Mutating an antibody Fv against a PemK/MazF family toxin

The target is a type II toxin-antitoxin system PemK/MazF family toxin from Caulobacteraceae: MTPARGEIWVVAEKGPYTNKPRPALLIQAEGLDDHASLQFCLITSDPEARQDVFFRLPVEPTEANGLEAASTIQIDKVVTIRRDRVQTRCGVLEETLLGEVNAALIAFQGLG

The starting Fv, numbered sequentially along each chain: VH: EVQLVQSGAEVKKPGESLKISCKGSGYTFTFRYIGWVRQMPGKGLEWMGFIYPGDSDTNYAPSFQGQVTISADKSISTAYLQWSSLKASDTAMYYCARYVYRSTTPIIDSWGQGTLVTVSS VL: DIQMTQSPSSLSASVGDRVTITCRASQSIDDQLAWYQQKPGKAPKLLIYAASTLQSGVPSRFSGSGSGTDFTLTISSLQPEDFATYYCQQSFVLPVTFGQGTKVEIK

In silico complex, binder last:
């Protein structure tokens, strides 16, 4: 199985707190199929994460994206997850919103 | 409304092949995992595996890996469970199941009506 | 694999009784537990997900609790239509696993 950029996957990261699975948007480039790790932007339904800034993107639940509740894509929270810690697909982000994510990543990471 | 409609009951002999089906409707078939659960007579539920029909990514329970094939034809919104050589111990009710993301993990929100498979000499 | 152990395997109760069924996971699954009801000859039906959240259309006499490894399904006042077998299920870690079931019978 090969996760594709723009898909939303449920990921878990072990730590000193309870190991809660959470949705994350895959942002890693296509064609890196043998890599051991994948890069994601975290997604949260926490209302406090929603801010009026360009790097916090609102996303409403849809059939395609599979989210349960209104959520925020956190461009400022890029994480690297081992491939074996990525198990099930939540959904796929809509192309228009993925375009907004791309623009936000470019701006936030100073690539413009 | 979401519906999962399974193929009818089967009576087979050991060594025969079999493919049973589950047709999904009322939702976009390629957006959700669909899978199979076995229930042997008088026993509990056993997860066999599921498939993501969008790309055919398939996960099996270890005890069923290599024992059955789970597949899907997205052009007709249908998932399949297939045996190449049936055994008497395959006698069971088989349910298809649709998974949705809820909270942080997928759960089964819809079940098919079941397909009874009887394998006897 | 995460093993799910239900207790009791069966019980007898009267209409109006409070019924409690437990489910134990062999390792922590946080709150990621679902409960299903199955009547004879029928497909299972989802009752509760995320340990305590009622599925739409499920009567409020059903409730769930627990986190980590220990979980409870409670029927506050048993009705005639509640005589069935109940299964817990985790999907926190693949493979998905079910408890062995608890049969609730009429006394």

All structures here are computed, and every effect comes from comparing predicted interfaces, not from measurement.

Is the binder predicted to bind the target better with heavy-chain Asp57 mutated to Asn?

Result: No, worse. In the parent, this CDR-H2 aspartate forms a salt bridge with target Arg89 and rests against target Met1. The candidate cannot be placed with confidence, but since Asn is similar in size and neutral, the missing charge is the likely cause.

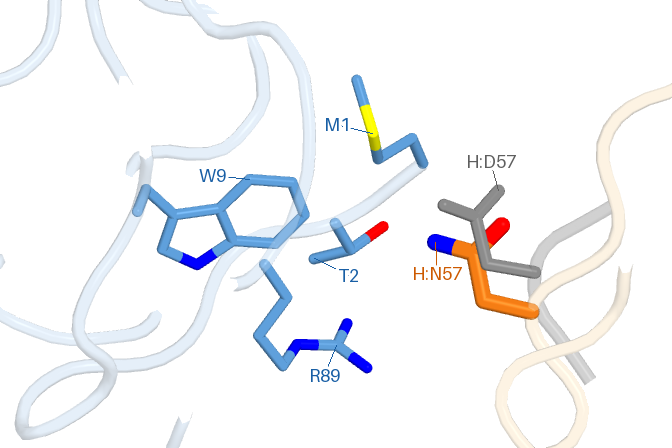
Heavy-chain Asp57 to Asn near target Met1 and Arg89, with the old side chain gray, the new one orange and target residues blue. These views use one predicted model apiece and draw its polar contacts as dashes; only those that persist from model to model count as bonds in the text.

How does heavy-chain Ser103 to Arg change predicted affinity?

Result: It probably leaves it unchanged. This CDR-H3 position keeps its backbone hydrogen bond to target Glu68, and Arg adds a salt bridge to the same residue. Heavy-chain Asp55 moves away from the like-charged target Glu7, while heavy-chain Pro106 loses touch with target Thr88. The changes may offset one another, and the parent stays.

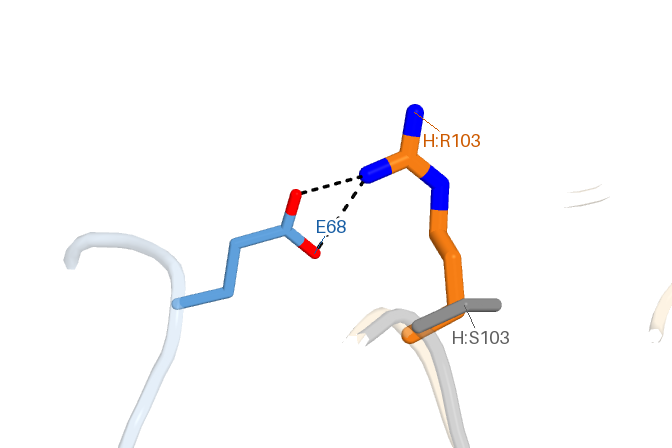
Heavy-chain Ser103 to Arg beside target Glu68.

Is the target expected to be bound less tightly after heavy-chain Tyr33 to Asn and Tyr101 to Trp?

Result: Yes, far less tightly. The parent's Tyr33, in CDR-H1, lies against target Thr88 and Arg89 and hydrogen-bonds to the Arg89 backbone. Tyr101, in CDR-H3, covers target Val10, Pro23 and Cys90. No reliable pose emerges, and either the loss of one ring or the enlargement of the other could be responsible.

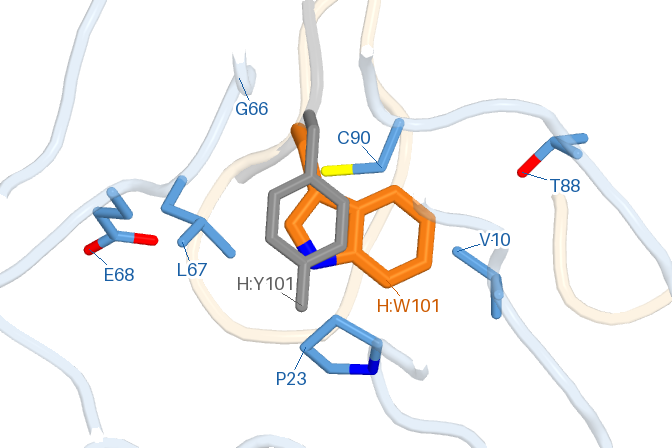
Heavy-chain Tyr101 to Trp among target Val10, Pro23, Thr88 and Cys90.

Which direction does modelled binding move with heavy-chain Tyr52 to Asn?

Result: Sharply downward. Tyr52 in CDR-H2 presses against target Arg89, and the candidate has no dependable pose. Aromatic rings suit arginine's flat, charged end and the carbon chain behind it, so a small amide probably leaves that side chain poorly supported.

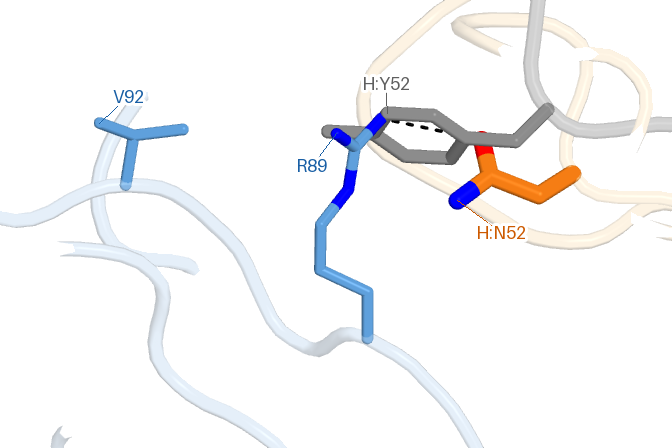
Heavy-chain Tyr52 to Asn near target Arg89 and Val92.

Quick check on heavy-chain Tyr33 to Leu with light-chain Asp30 to Glu: predicted gain, loss, or wash?

Result: A large loss. Leu has neither the ring nor the hydroxyl that Tyr33 presents to target Thr88 and Arg89. Glu keeps the charge but lengthens a CDR-L1 side chain that touches target Lys20. The new contacts are uncertain. Tyr33 is the suspect shared with the earlier Asn candidate, though neither isolates it.

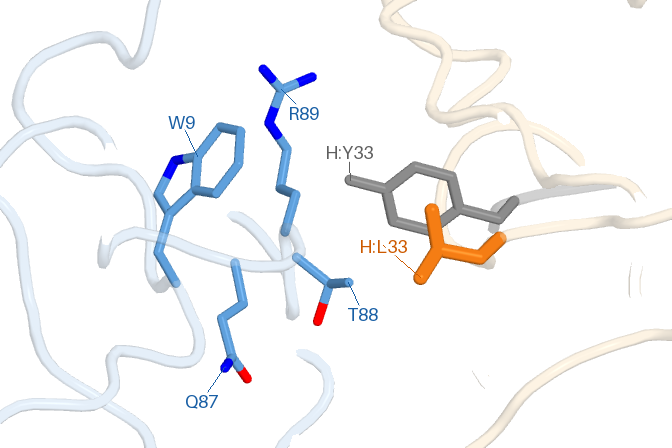
Heavy-chain Tyr33 to Leu near target Trp9, Thr88 and Arg89.

Does the binder do better in prediction with heavy-chain Tyr52 to Glu and light-chain Phe92 to Tyr?

Result: No, far worse, and without a trustworthy pose. Glu offers target Arg89 an opposite charge but removes the ring, while Tyr adds a hydroxyl to the CDR-L3 ring that meets target Pro21. Losing Tyr52 was costly alone, so it could explain this outcome too.

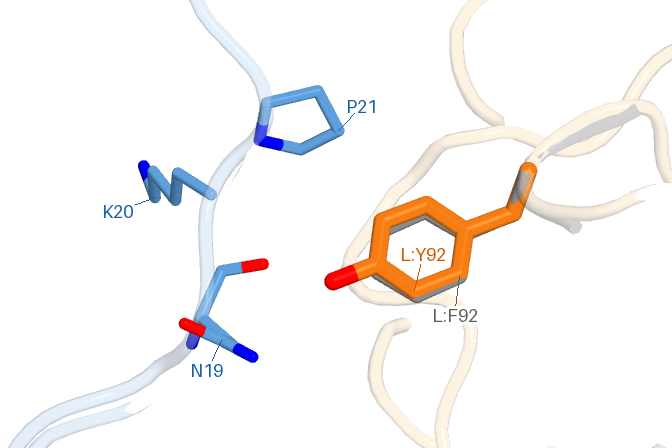
Light-chain Phe92 to Tyr, laid onto the parent's pose, near target Asn19, Lys20 and Pro21.

What do heavy-chain Arg32 to Asn and Arg102 to Lys do to expected affinity?

Result: They probably lower it greatly. Arg32 in CDR-H1 touches target Glu63 and hydrogen-bonds to its backbone, and Arg102 in CDR-H3 lies against target Glu68. Asn gives up both reach and charge beside an acidic loop, whereas Lys stays positive. With the pose unresolved, the two effects cannot be separated.

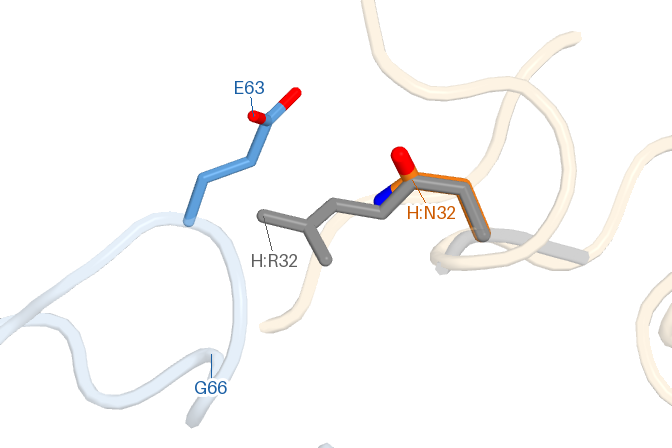
Heavy-chain Arg32 to Asn near target Glu63 and Gly66.

Will the modelled complex be less tight after heavy-chain Thr28 to Ser?

Result: Yes, less tight. Thr28 in CDR-H1 hydrogen-bonds to target Glu63 through both backbone and side chain. Ser keeps the hydroxyl, yet the candidate finds no convincing pose. Threonine's methyl may help orient that hydroxyl, but the contacts do not establish this.

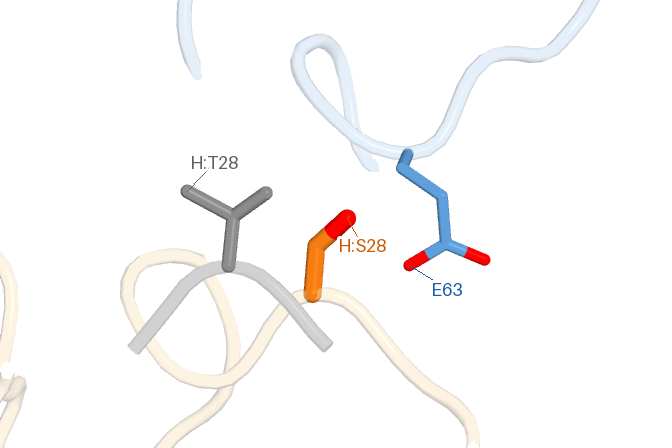
Heavy-chain Thr28 to Ser beside target Glu63.

Which way does predicted binding go with heavy-chain Phe31 to Pro and Arg102 to Asn?

Result: Downward. Phe31 in CDR-H1 covers target Glu63 and Ala64, and Pro both removes its ring and constrains the backbone. Asn shortens and neutralizes the side chain next to target Glu68. Either could matter, and the pose is too uncertain to say which.

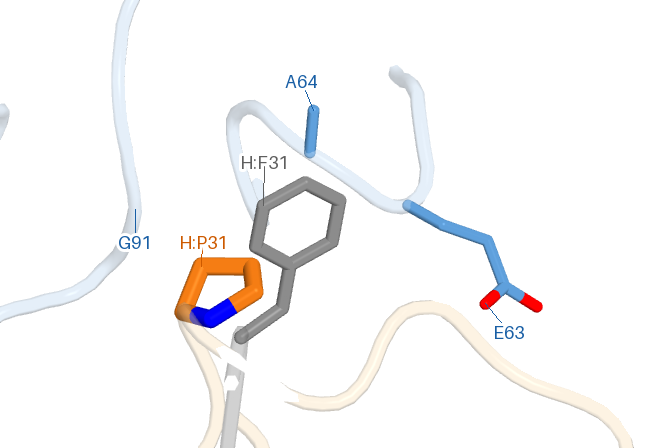
Heavy-chain Phe31 to Pro near target Glu63, Ala64 and Gly91.

Is light-chain Phe92 to Trp a computed gain, loss, or wash?

Result: A wash. The larger ring still rests on target Pro21, and the position gains a backbone hydrogen bond to target Gln87, but light-chain Asp30 parts from target Lys20. There seems to be room for more bulk without any net reward. Phe92 stays.

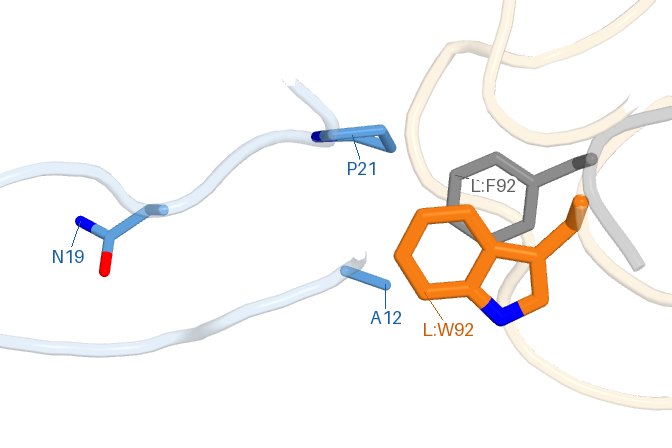
Light-chain Phe92 to Trp near target Ala12, Asn19 and Pro21.

Is binding expected to be better with heavy-chain Arg32 to Tyr and light-chain Leu94 to Pro?

Result: No, far worse. Tyr replaces the flexible, positive side chain at target Glu63 with a neutral ring. Pro stiffens CDR-L3 and shortens the side chain that reaches target Thr88. The candidate lacks a credible pose, and either mutation could account for that.

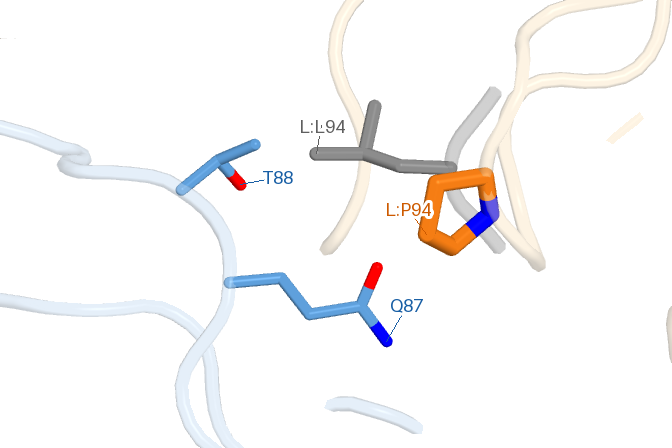
Light-chain Leu94 to Pro, laid onto the parent's pose, near target Gln87 and Thr88.

How do heavy-chain Arg32 to Ser and Asp57 to Lys change modelled affinity?

Result: They probably lower it steeply, and the pose is unclear. Ser is likely too short for the Arg32 hydrogen bond to target Glu63. Lys puts a positive charge where Asp57 paired with target Arg89. Repulsion is plausible, given that merely neutralizing Asp57 hurt, but both mutations may contribute.

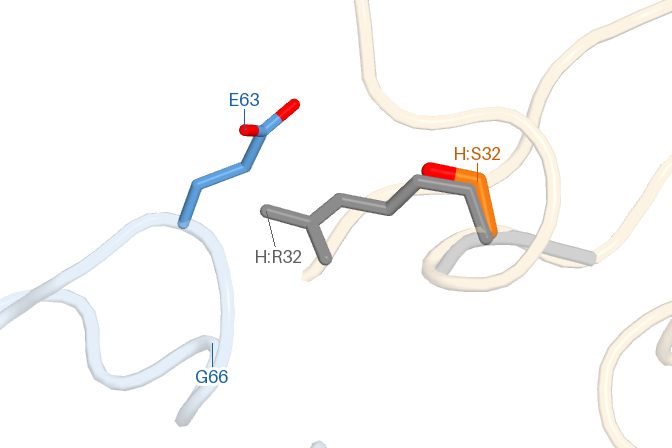
Heavy-chain Arg32 to Ser, laid onto the parent's pose, near target Glu63 and Gly66.

Is the target predicted to be held less tightly after heavy-chain Pro106 to Thr?

Result: No, about equally tightly. This CDR-H3 position trades packing against target Thr88 for a hydrogen bond to it. Heavy-chain Phe50 now meets Thr88 and light-chain Gln32 meets target Pro21, while heavy-chain Arg32 and Thr104 stop packing against target Glu63 and Pro21, respectively. The reshuffle appears to balance out, and the parent stands.

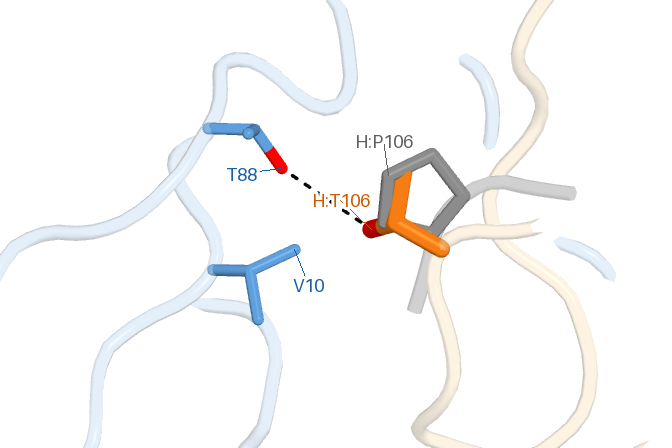
Heavy-chain Pro106 to Thr near target Val10 and Thr88.

Which direction does computed binding take with heavy-chain Thr104 to Asn?

Result: Neither; it stays roughly flat. Thr104 in CDR-H3 leans on target Pro21, whereas Asn hydrogen-bonds to that residue's backbone. Light-chain Asp30 gains a salt bridge with target Lys20, and heavy-chain Pro106 leaves target Thr88. The new polar bonds may only compensate for the lost packing, so Thr104 remains.

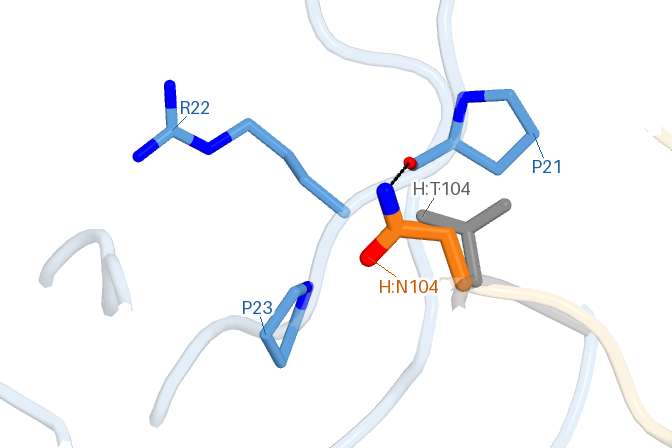
Heavy-chain Thr104 to Asn near target Pro21, Arg22 and Pro23.

Quick check on heavy-chain Tyr101 to His with Thr104 to Leu: expected gain, loss, or wash?

Result: A gain. The smaller His101 keeps contact with target Cys90 and hydrogen-bonds to target Thr88, but gives up target Val10 and Pro23. Leu104 takes those over, also touches target Pro21 and Arg22, and makes a backbone hydrogen bond to target Glu68. Heavy-chain Arg32, Arg102 and Pro106 lose their packing on target Glu63, Glu68 and Thr88, respectively.

The smaller ring may make room for Leu on this largely nonpolar patch, though neither mutation is tested alone. Both are carried forward in the new parent.

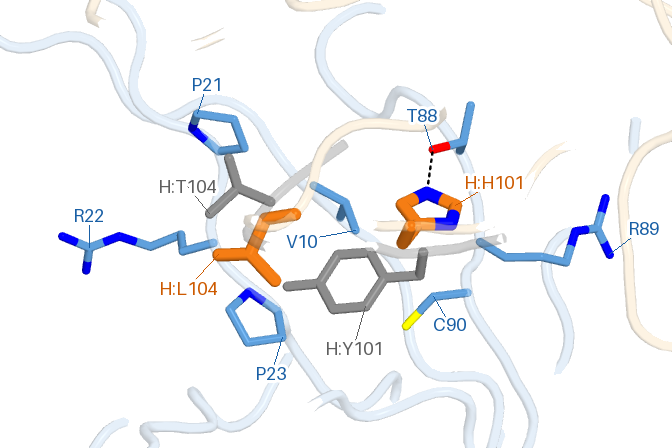
Heavy-chain Tyr101 to His and Thr104 to Leu among target Val10, Pro21, Pro23, Thr88 and Cys90.

Does the binder have better predicted binding with heavy-chain Asp57 to Tyr?

Result: No, worse than the new parent. Tyr still touches target Met1, but the salt bridge to target Arg89 is gone, as is the bond from heavy-chain Leu104 to target Glu68. Separating heavy-chain Asp55 from target Glu7 does not make up for it. Like the Asn and Lys candidates, this points to a need for negative charge at position 57.

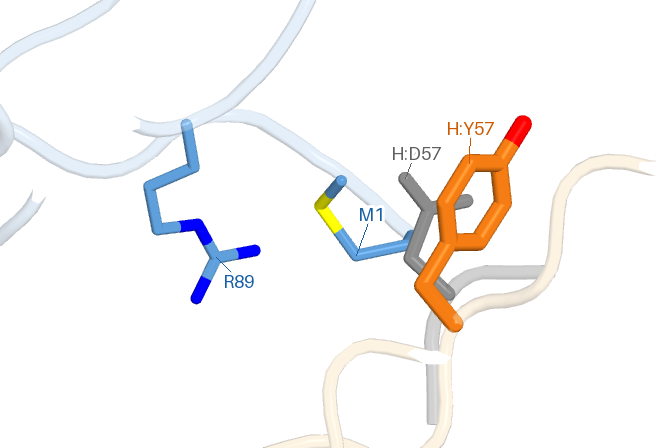
Heavy-chain Asp57 to Tyr near target Met1 and Arg89.

How does heavy-chain Tyr52 to Trp change expected affinity?

Result: It probably raises it. Trp lies against target Arg89 as Tyr did, and heavy-chain Pro106 and light-chain Leu94 both come into contact with target Thr88. A broader ring may support the arginine better, which fits the losses in the Asn and Glu candidates. Trp52 is kept.

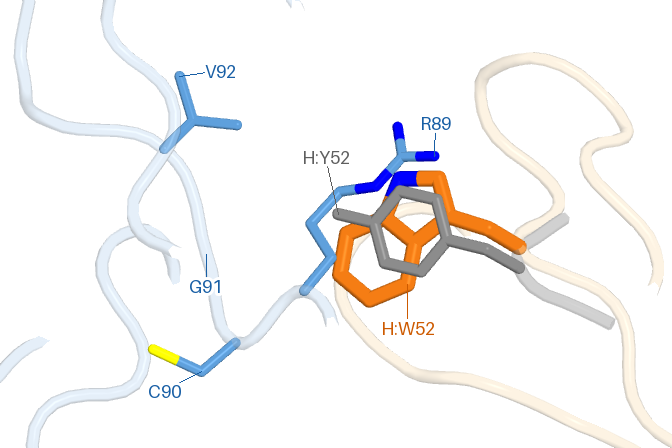
Heavy-chain Tyr52 to Trp near target Arg89, Cys90, Gly91 and Val92.

The best design overall carries heavy-chain Tyr52 to Trp, Tyr101 to His and Thr104 to Leu. It has a confidently modelled interface and is predicted to bind far better than the start: VH: EVQLVQSGAEVKKPGESLKISCKGSGYTFTFRYIGWVRQMPGKGLEWMGFIWPGDSDTNYAPSFQGQVTISADKSISTAYLQWSSLKASDTAMYYCARYVHRSLTPIIDSWGQGTLVTVSS VL: DIQMTQSPSSLSASVGDRVTITCRASQSIDDQLAWYQQKPGKAPKLLIYAASTLQSGVPSRFSGSGSGTDFTLTISSLQPEDFATYYCQQSFVLPVTFGQGTKVEIK

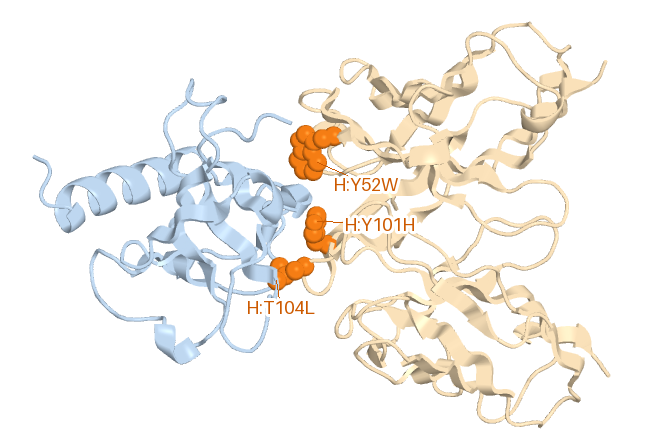
The final complex, with the target pale blue, the binder pale orange and side chains that differ from the start as orange spheres.

What does this target want from a binder?

The predictions favor surrounding target Arg89 with rings and acids: a large aromatic at heavy-chain 52, preferably Trp, along with Tyr33 and the salt-bridging Asp55 and Asp57. On the neighbouring strands, they favor heavy-chain Leu104 across target Val10 and Pro21 to Pro23, paired with His101 at target Thr88 and Cys90. Heavy-chain Pro106 and light-chain Leu94 flank Thr88, and either Phe or Trp at light-chain 92 covers Pro21. At the target's Glu63 loop, they favor keeping heavy-chain Thr28, Phe31 and Arg32, although the evidence for Phe31, Arg32 and Tyr33 comes only from paired mutations.

The predictions argue against removing the ring at heavy-chain 52, the negative charge at 57 or even the methyl at 28. Extra polar bonds from heavy-chain Arg103, Asn104 or Thr106 bring no clear predicted benefit, perhaps because each comes with lost packing.